User: What is the target?

Advisor: It is an arsenate reductase of the glutaredoxin-coupled type, from Bacteroidota, possibly one domain of the full protein.

User: The binder is an antibody Fv, and here are both sequences.

Target: MITIYHNNRCSKSRSGLEIVENSGKPFEVKKYLEDVPSEEELKNIISLLKIEPIELVRKNEVIWKENYKGKVLSDAEIISAMIQNPKLIERPIVVNGNQAIIGRPQEKILEIL

Starting design: VH: DVQLQESGPGLVKPSQSLSLTCSVTGYSIDRVALWNWIRQFPGNKLEWMGYIMNNGNASYNPSLKNRVSITRDTSKNQFFLKLNSVTAEDTARYYCTRLYSVDLYWGQGTLVTVSA VL: DIVMTQSQKFMSTSVGDRVSITCKASQNDDIDVAWYQQKPGQSPKLLIYSTSDRHTGVPDRFTGSGSGTDFTLTINNMKSEDLADYFCQQGMIPGGTFGAGTKLELK

Modelled complex:
Amino acid sequence: MITIYHNNRCSKSRSGLEIVENSGKPFEVKKYLEDVPSEEELKNIISLLKIEPIELVRKNEVIWKENYKGKVLSDAEIISAMIQNPKLIERPIVVNGNQAIIGRPQEKILEIL
Amino acid sequence: DVQLQESGPGLVKPSQSLSLTCSVTGYSIDRVALWNWIRQFPGNKLEWMGYIMNNGNASYNPSLKNRVSITRDTSKNQFFLKLNSVTAEDTARYYCTRLYSVDLYWGQGTLVTVSA
Amino acid sequence: DIVMTQSQKFMSTSVGDRVSITCKASQNDDIDVAWYQQKPGQSPKLLIYSTSDRHTGVPDRFTGSGSGTDFTLTINNMKSEDLADYFCQQGMIPGGTFGAGTKLELK
């Protein structure tokens, strides 16, 4: 089962969704801005992505620049920031079983299909 | 190494259909990738025309007004471009490409001239 | 569709210079860009994807930057082999539109 964490206002997320749709594989769409991931779900995503939590953060968001930029933050604090401010979460994220990828560029999604 | 080669008529009359073949060696078109057609106009402007996925599903540039179709023949390891109702404005160098993740391979391109 | 504008069609430069080629998107729809180099008689070659990530084998003197609607390809220590056409693209295929290109020329 493929899961895509999607924001329809983001062109990269829409392009990623198209690739998943065209793959012909069963999938579900999670609108993470409306249905925010739990701490455990986000930790699992980060683990599957094989990245540090800071790498999932959209650092150009005003909320990040004003409240977090320049601070020394633990992984837990970074994860909490994304849960409290889901706009900070980079998208799209595609999960397929034990694999995950950030679809930037969206063609990277092909690596886990 | 993946190699792509475009072939087809170099001259097409207006109102007819343009048909091109991309022959692929060194990689099966059944493997996961996006198989694209891209054209380059006189004056160098580039335009993505569409892709066909390894499973046969296609996606097209909406600006081509449904004139484009892309198909494949896996037994020959080839995919094809058809562009209907051509005009002189479709004169361009046509490239086929393979895109997998960030790996992008281009053919050499073939010039198609649309002229009476 | 998002229009990608490269306002400079030609740029005059010299070997050793720092050259900045710009690309502007018509809207801020969470855009990133790819950059391509094309030499005469050749197909385009991917240099940069995701705004700033160098493709394999691309020299360090090529850097990409930008956000929002404004994006830049910078060539540090310009070499004669860098004389080419440069194109930006909104994202990568599928669906990304290309800029019209910028040609680098010697002064």

Where is the site?

Advisor: It spans two helical stretches, around E18 and N22 and from Q106 to E111, plus loops bearing R58, R91, R104 and P105. Target residues have no prefix, H: and L: mark the heavy and light chains, and numbering is sequential along each. Every structure and binding outcome here is a computed prediction, not a measurement.

User: What do H:L99F and H:S101G do?

Advisor: In CDR-H3, H:L99 rests against E107 and H:S101 hydrogen-bonds to E111. The pair is a large predicted loss against the starting design. No reliable pose emerges, perhaps because the ring crowds the loop or glycine gives up the hydrogen bond.

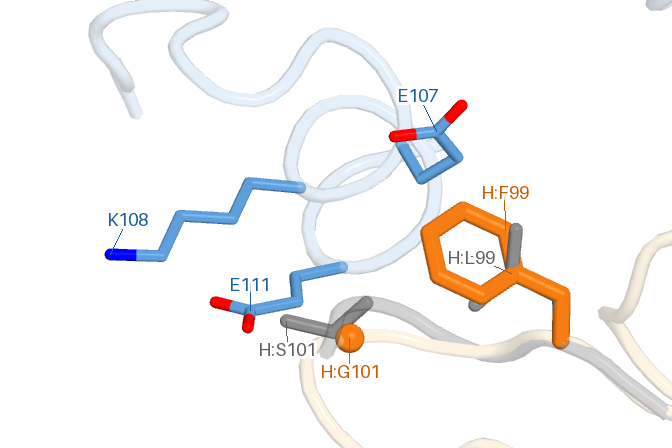
H:L99F and H:S101G overlaid on the earlier pose near target E107 and E111, with old side chains gray, new ones orange and target residues blue. Throughout, dashed lines are the polar contacts of just the one model drawn; the text counts only contacts that most of the models share.

User: How about H:V32I, H:L34F and L:S50L?

Advisor: Both CDR-H1 residues touch L110, while L:S50 grazes R104 and P105. Predicted affinity decreases sharply. H:I32 adds L113, H:F34 adds I19 and E107, and L:L50 presses on R104 and P105. However, H:V102 loses K108 and L:D30 loses C10, so the bulk may shift the fit.

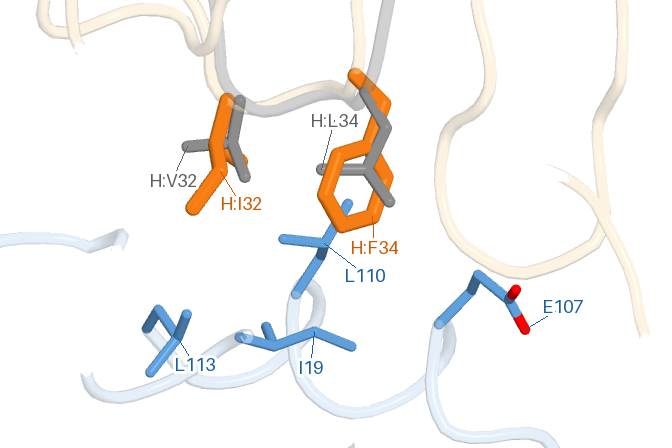
H:V32I and H:L34F with target I19, E107, L110 and L113.

User: And H:V32I with L:D30E?

Advisor: H:V32 touches L110; L:D30 packs against C10 and R91 and forms salt bridges with R58, R91 and R104. Predicted binding is essentially unchanged. Isoleucine still touches only L110, and glutamate keeps all three bridges without the packing, suggesting charge matters more than length.

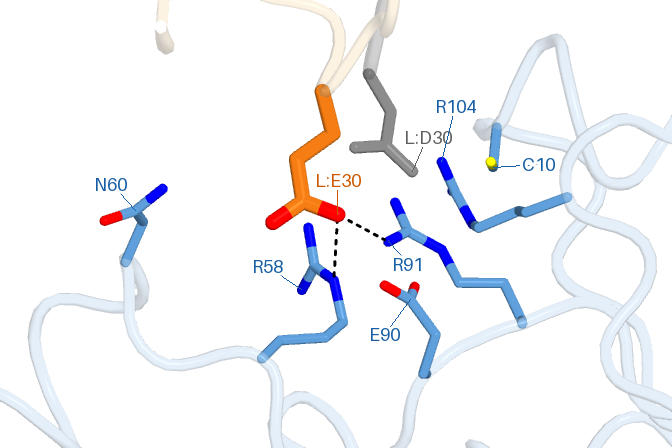
L:D30E with target R58, R91 and R104.

User: What about H:N57I and H:Y100F?

Advisor: H:N57 hydrogen-bonds to the N22 backbone, and H:Y100 lies against L110 and E111. Predicted affinity holds about level. Isoleucine packs against N22 instead, and phenylalanine keeps both contacts, so the tyrosine hydroxyl seems dispensable.

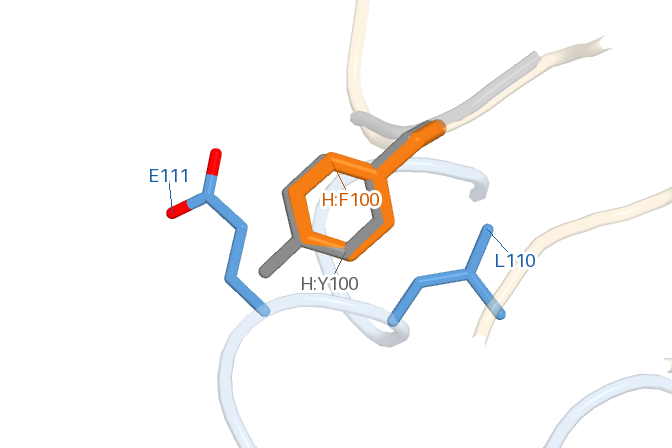
H:Y100F with target L110 and E111.

User: Suppose we take H:Y100H and L:D29L?

Advisor: H:Y100 covers L110 and E111, while L:D29 contacts S11 and pairs with R14. This variant is a poorer predicted binder. The smaller, more polar histidine misses L110, and leucine cannot form the salt bridge; either could account for it.

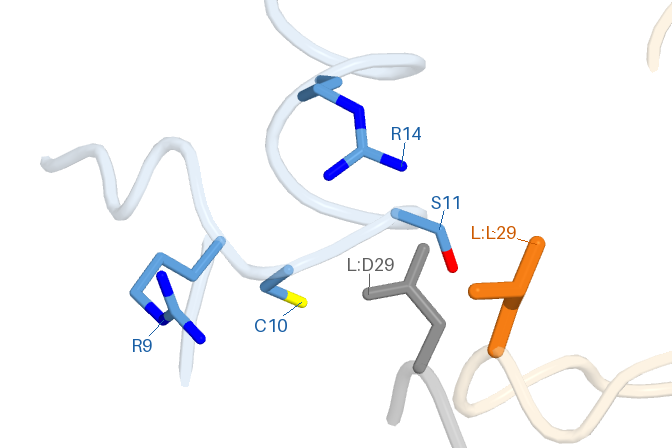
L:D29L with target S11 and R14.

User: And L:D29V with L:Y49V?

Advisor: L:D29 engages S11 and R14, and the framework residue L:Y49 touches P105. The variant is predicted to bind more weakly. Neither valine makes steady contact, and L:D30 loses its R91 bridge, which probably adds to the cost.

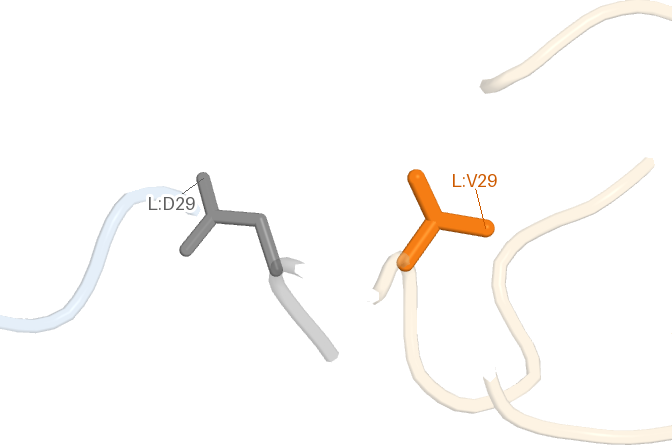
L:D29V with the old binder overlaid on the new pose and no target residue close enough to draw.

User: How do H:Y100I and L:S50W fare?

Advisor: H:Y100 sits on L110 and E111, and L:S50 only brushes R104 and P105. The result is expected to be a much weaker binder. Its placement is uncertain; isoleucine may poorly replace a flat ring, or tryptophan may not fit.

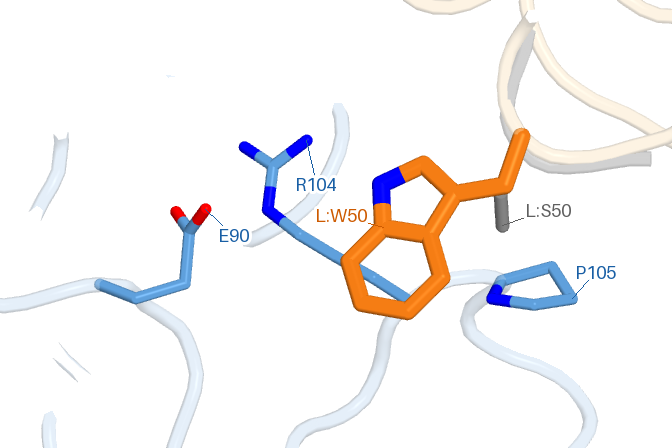
L:S50W with target R104 and P105.

User: What happens with H:M53V, H:S101H and L:Y49M?

Advisor: The original residues contact N22 and S23, E111, and P105, respectively. Predicted affinity falls steeply. With three contacts altered and no dependable pose, the cause cannot be assigned.

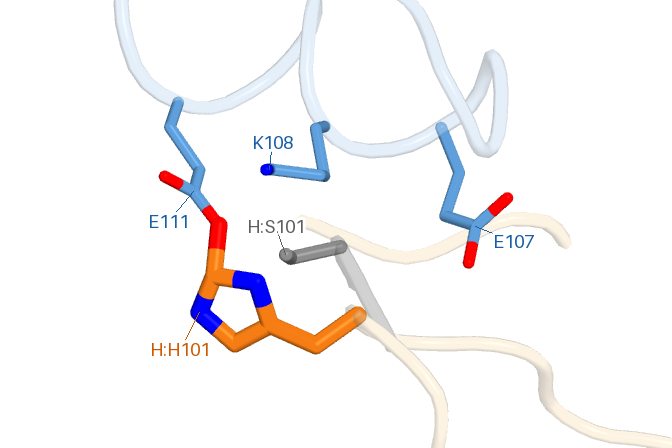
H:S101H with target E107, K108 and E111.

User: What about H:A58T, L:M92F and L:G95H?

Advisor: H:A58 skims N22; in CDR-L3, L:M92 touches P105 and L:G95 has no steady partner. This is a predicted gain, and the variant becomes the current lead. L:F92 now lies against E107, but the other two add no firm contact, so the contacts explain little.

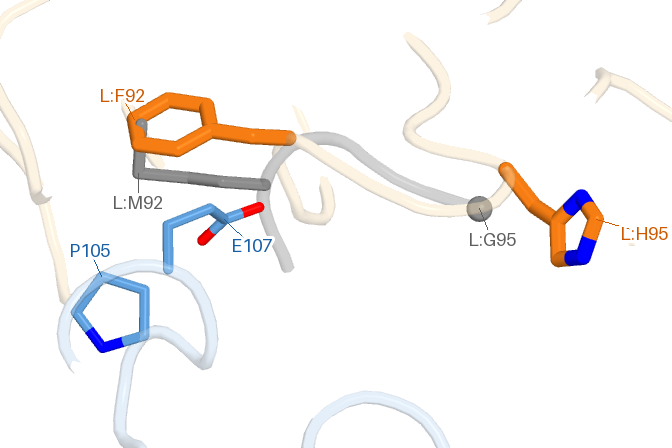
L:M92F and L:G95H with target P105 and E107.

User: And H:V32I with L:D53E?

Advisor: H:V32 touches L110, while L:D53 makes no lasting contact. The variant is a better predicted binder and takes over as the current lead. H:I32 reaches both L110 and L113, and L:E53 remains unengaged. Extra hydrophobic contact may help, though earlier variants carrying this isoleucine show it is no guarantee.

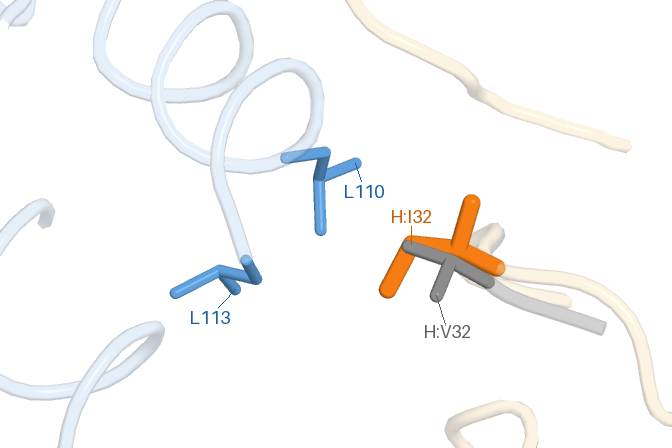
H:V32I with target L110 and L113.

User: What do H:N57Q, L:D29P and L:I31F do?

Advisor: H:N57 binds the N22 backbone, L:D29 engages S11 and R14, and L:I31 has no steady contact. Together they bring a large predicted loss. No trustworthy pose results; proline and a bulky ring might distort CDR-L1 around L:D30.

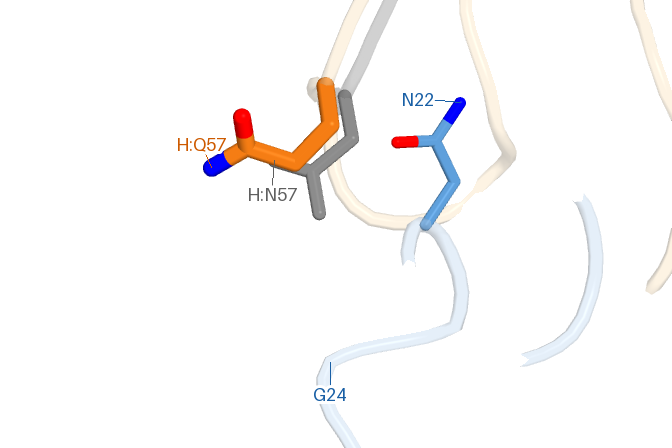
H:N57Q overlaid on the earlier pose near target N22 and G24.

User: How about H:L34M and H:S101R?

Advisor: H:L34 meets L110, and H:S101 hydrogen-bonds to E111. This variant is predicted to bind far more weakly, and its pose is unresolved. Arginine could in principle pair with E111, but all three replacements of this serine accompany large predicted losses, hinting that a small hydroxyl fits best.

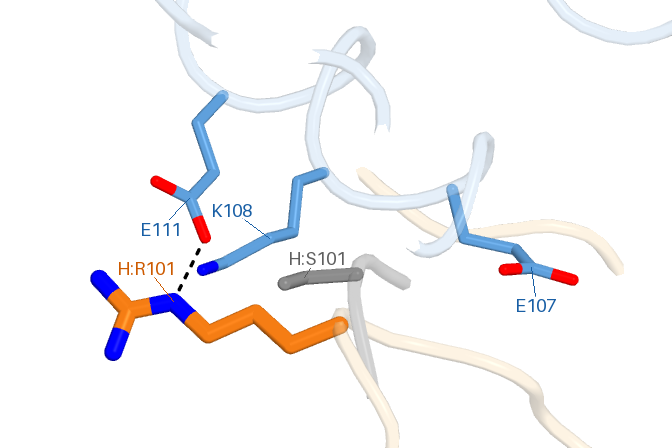
H:S101R with target E107, K108 and E111.

User: And L:P94S alone?

Advisor: In the current lead, L:P94 just grazes E18. Predicted affinity increases, and this mutation is carried forward. Serine hydrogen-bonds to Q106 and E107 through both backbone and side chain, while L:D30 and L:I93 gain backbone bonds to R104 and E107. The likely reason is that serine offers a backbone NH and a hydroxyl, both absent from proline.

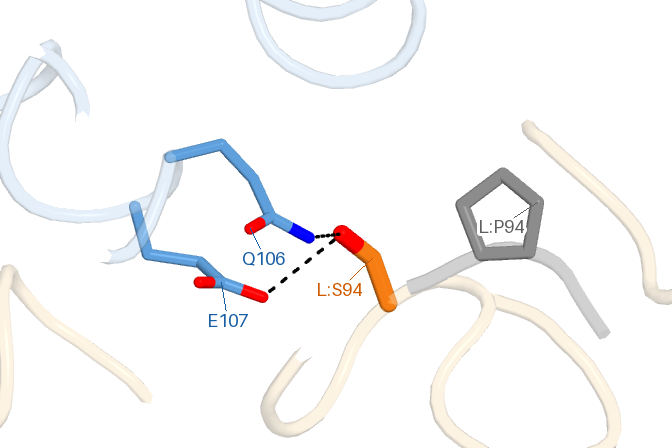
L:P94S near target Q106 and E107, with the old binder overlaid on the new pose.

User: What about H:Y100W and L:G91R?

Advisor: H:Y100 packs against L110 and E111, and the L:G91 backbone bonds to Q106. The variant is expected to be a weaker binder than the current lead. Tryptophan misses L110, arginine bonds to S15 instead, and L:S94 loses a bond to Q106. Those losses apparently outweigh a new bridge from L:D32 to K12.

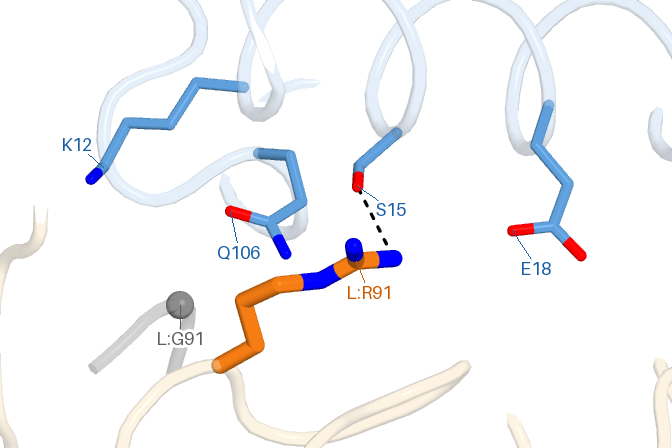
L:G91R with target K12, S15 and Q106.

User: And H:I32V, L:D29E and L:I93T?

Advisor: H:I32 touches L110 and L113, L:D29 now barely meets R9 and S11, and the L:I93 backbone bonds to E107. Predicted affinity decreases. Glutamate engages S11 and R14, but that seemingly cannot offset losing the L113 contact and the E107 bond.

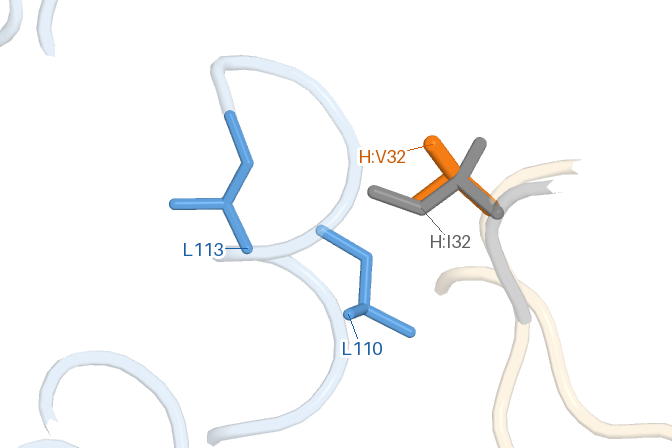
H:I32V with target L110 and L113.

User: How do H:Y51L, L:D30S and L:G91L fare?

Advisor: H:Y51 hydrogen-bonds to E18 and N22, L:D30 bridges three arginines, and the L:G91 backbone binds Q106. This is a far poorer predicted binder. No credible pose remains, plausibly because the tyrosine hydroxyl and the negative charge disappear together.

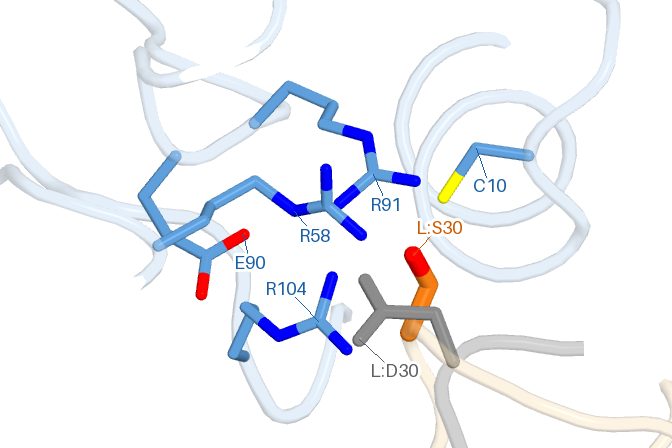
L:D30S overlaid on the earlier pose near target R58, R91 and R104.

User: What happens with H:D30T, H:I32V and L:H95P?

Advisor: H:D30 has no steady partner, H:I32 covers L110 and L113, and L:H95 now hydrogen-bonds to E18. The predicted loss is large. Threonine stays unengaged, valine misses L113 and proline leaves E18. Backbone bonds to N22 and E107 also vanish, suggesting a wider shift.

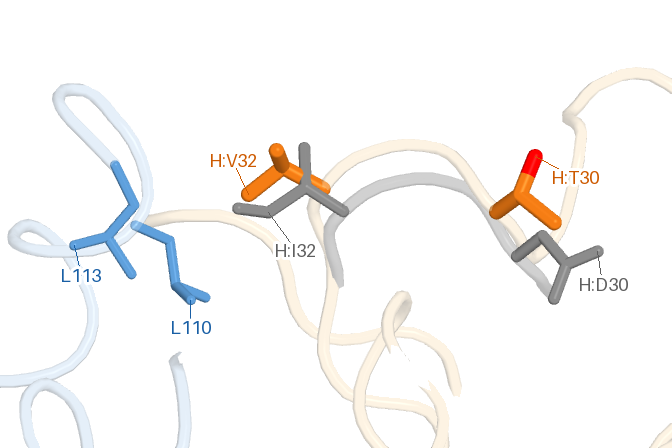
H:I32V and H:D30T with target L110 and L113.

User: And H:Y51T, L:S50T and L:I93V?

Advisor: H:Y51 bonds to E18 and N22, L:S50 now to the R104 backbone, and L:I93 through its backbone to E107. The variant is expected to be a much weaker binder. All those bonds disappear: H:T51 is probably too short, and the other two only graze the target.

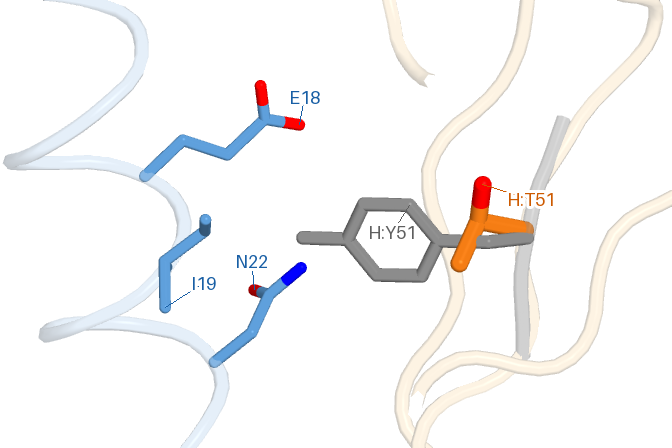
H:Y51T with target E18, I19 and N22.

User: Which design is best overall?

Advisor: The variant that adds L:P94S, which also carries H:V32I, H:A58T, L:D53E, L:M92F and L:G95H. It is predicted to bind far more tightly than the start, with a confidently modelled interface.

Final design: VH: DVQLQESGPGLVKPSQSLSLTCSVTGYSIDRIALWNWIRQFPGNKLEWMGYIMNNGNTSYNPSLKNRVSITRDTSKNQFFLKLNSVTAEDTARYYCTRLYSVDLYWGQGTLVTVSA VL: DIVMTQSQKFMSTSVGDRVSITCKASQNDDIDVAWYQQKPGQSPKLLIYSTSERHTGVPDRFTGSGSGTDFTLTINNMKSEDLADYFCQQGFISHGTFGAGTKLELK

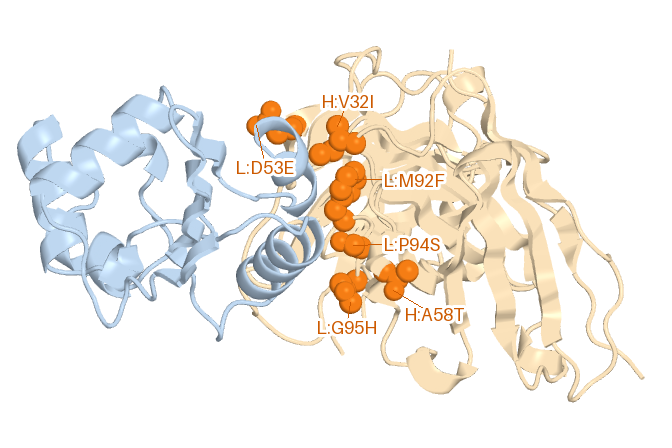
The final complex, with target pale blue, binder pale orange and side chains that differ from the start as orange spheres.

User: What does this target want from a binder?

Advisor: The predictions favor an acid at L:30 facing R58, R91 and R104, and serine at L:94 bonding to Q106 and E107, the only mutation tested alone. Around L110 they favor moderate hydrophobic side chains, H:I32 and H:L34, with tyrosine or phenylalanine at H:100. Polar partners suit the rest: H:Y51 and L:H95 for E18, the CDR-H2 asparagines for the backbone around N22, and H:S101 for E111.

They disfavor added bulk at H:34, L:50 and L:91, replacing H:S101, shortening H:Y51, and proline in place of L:S94 or L:H95. Apart from L:94, these preferences are inferred from combined mutations and remain tentative.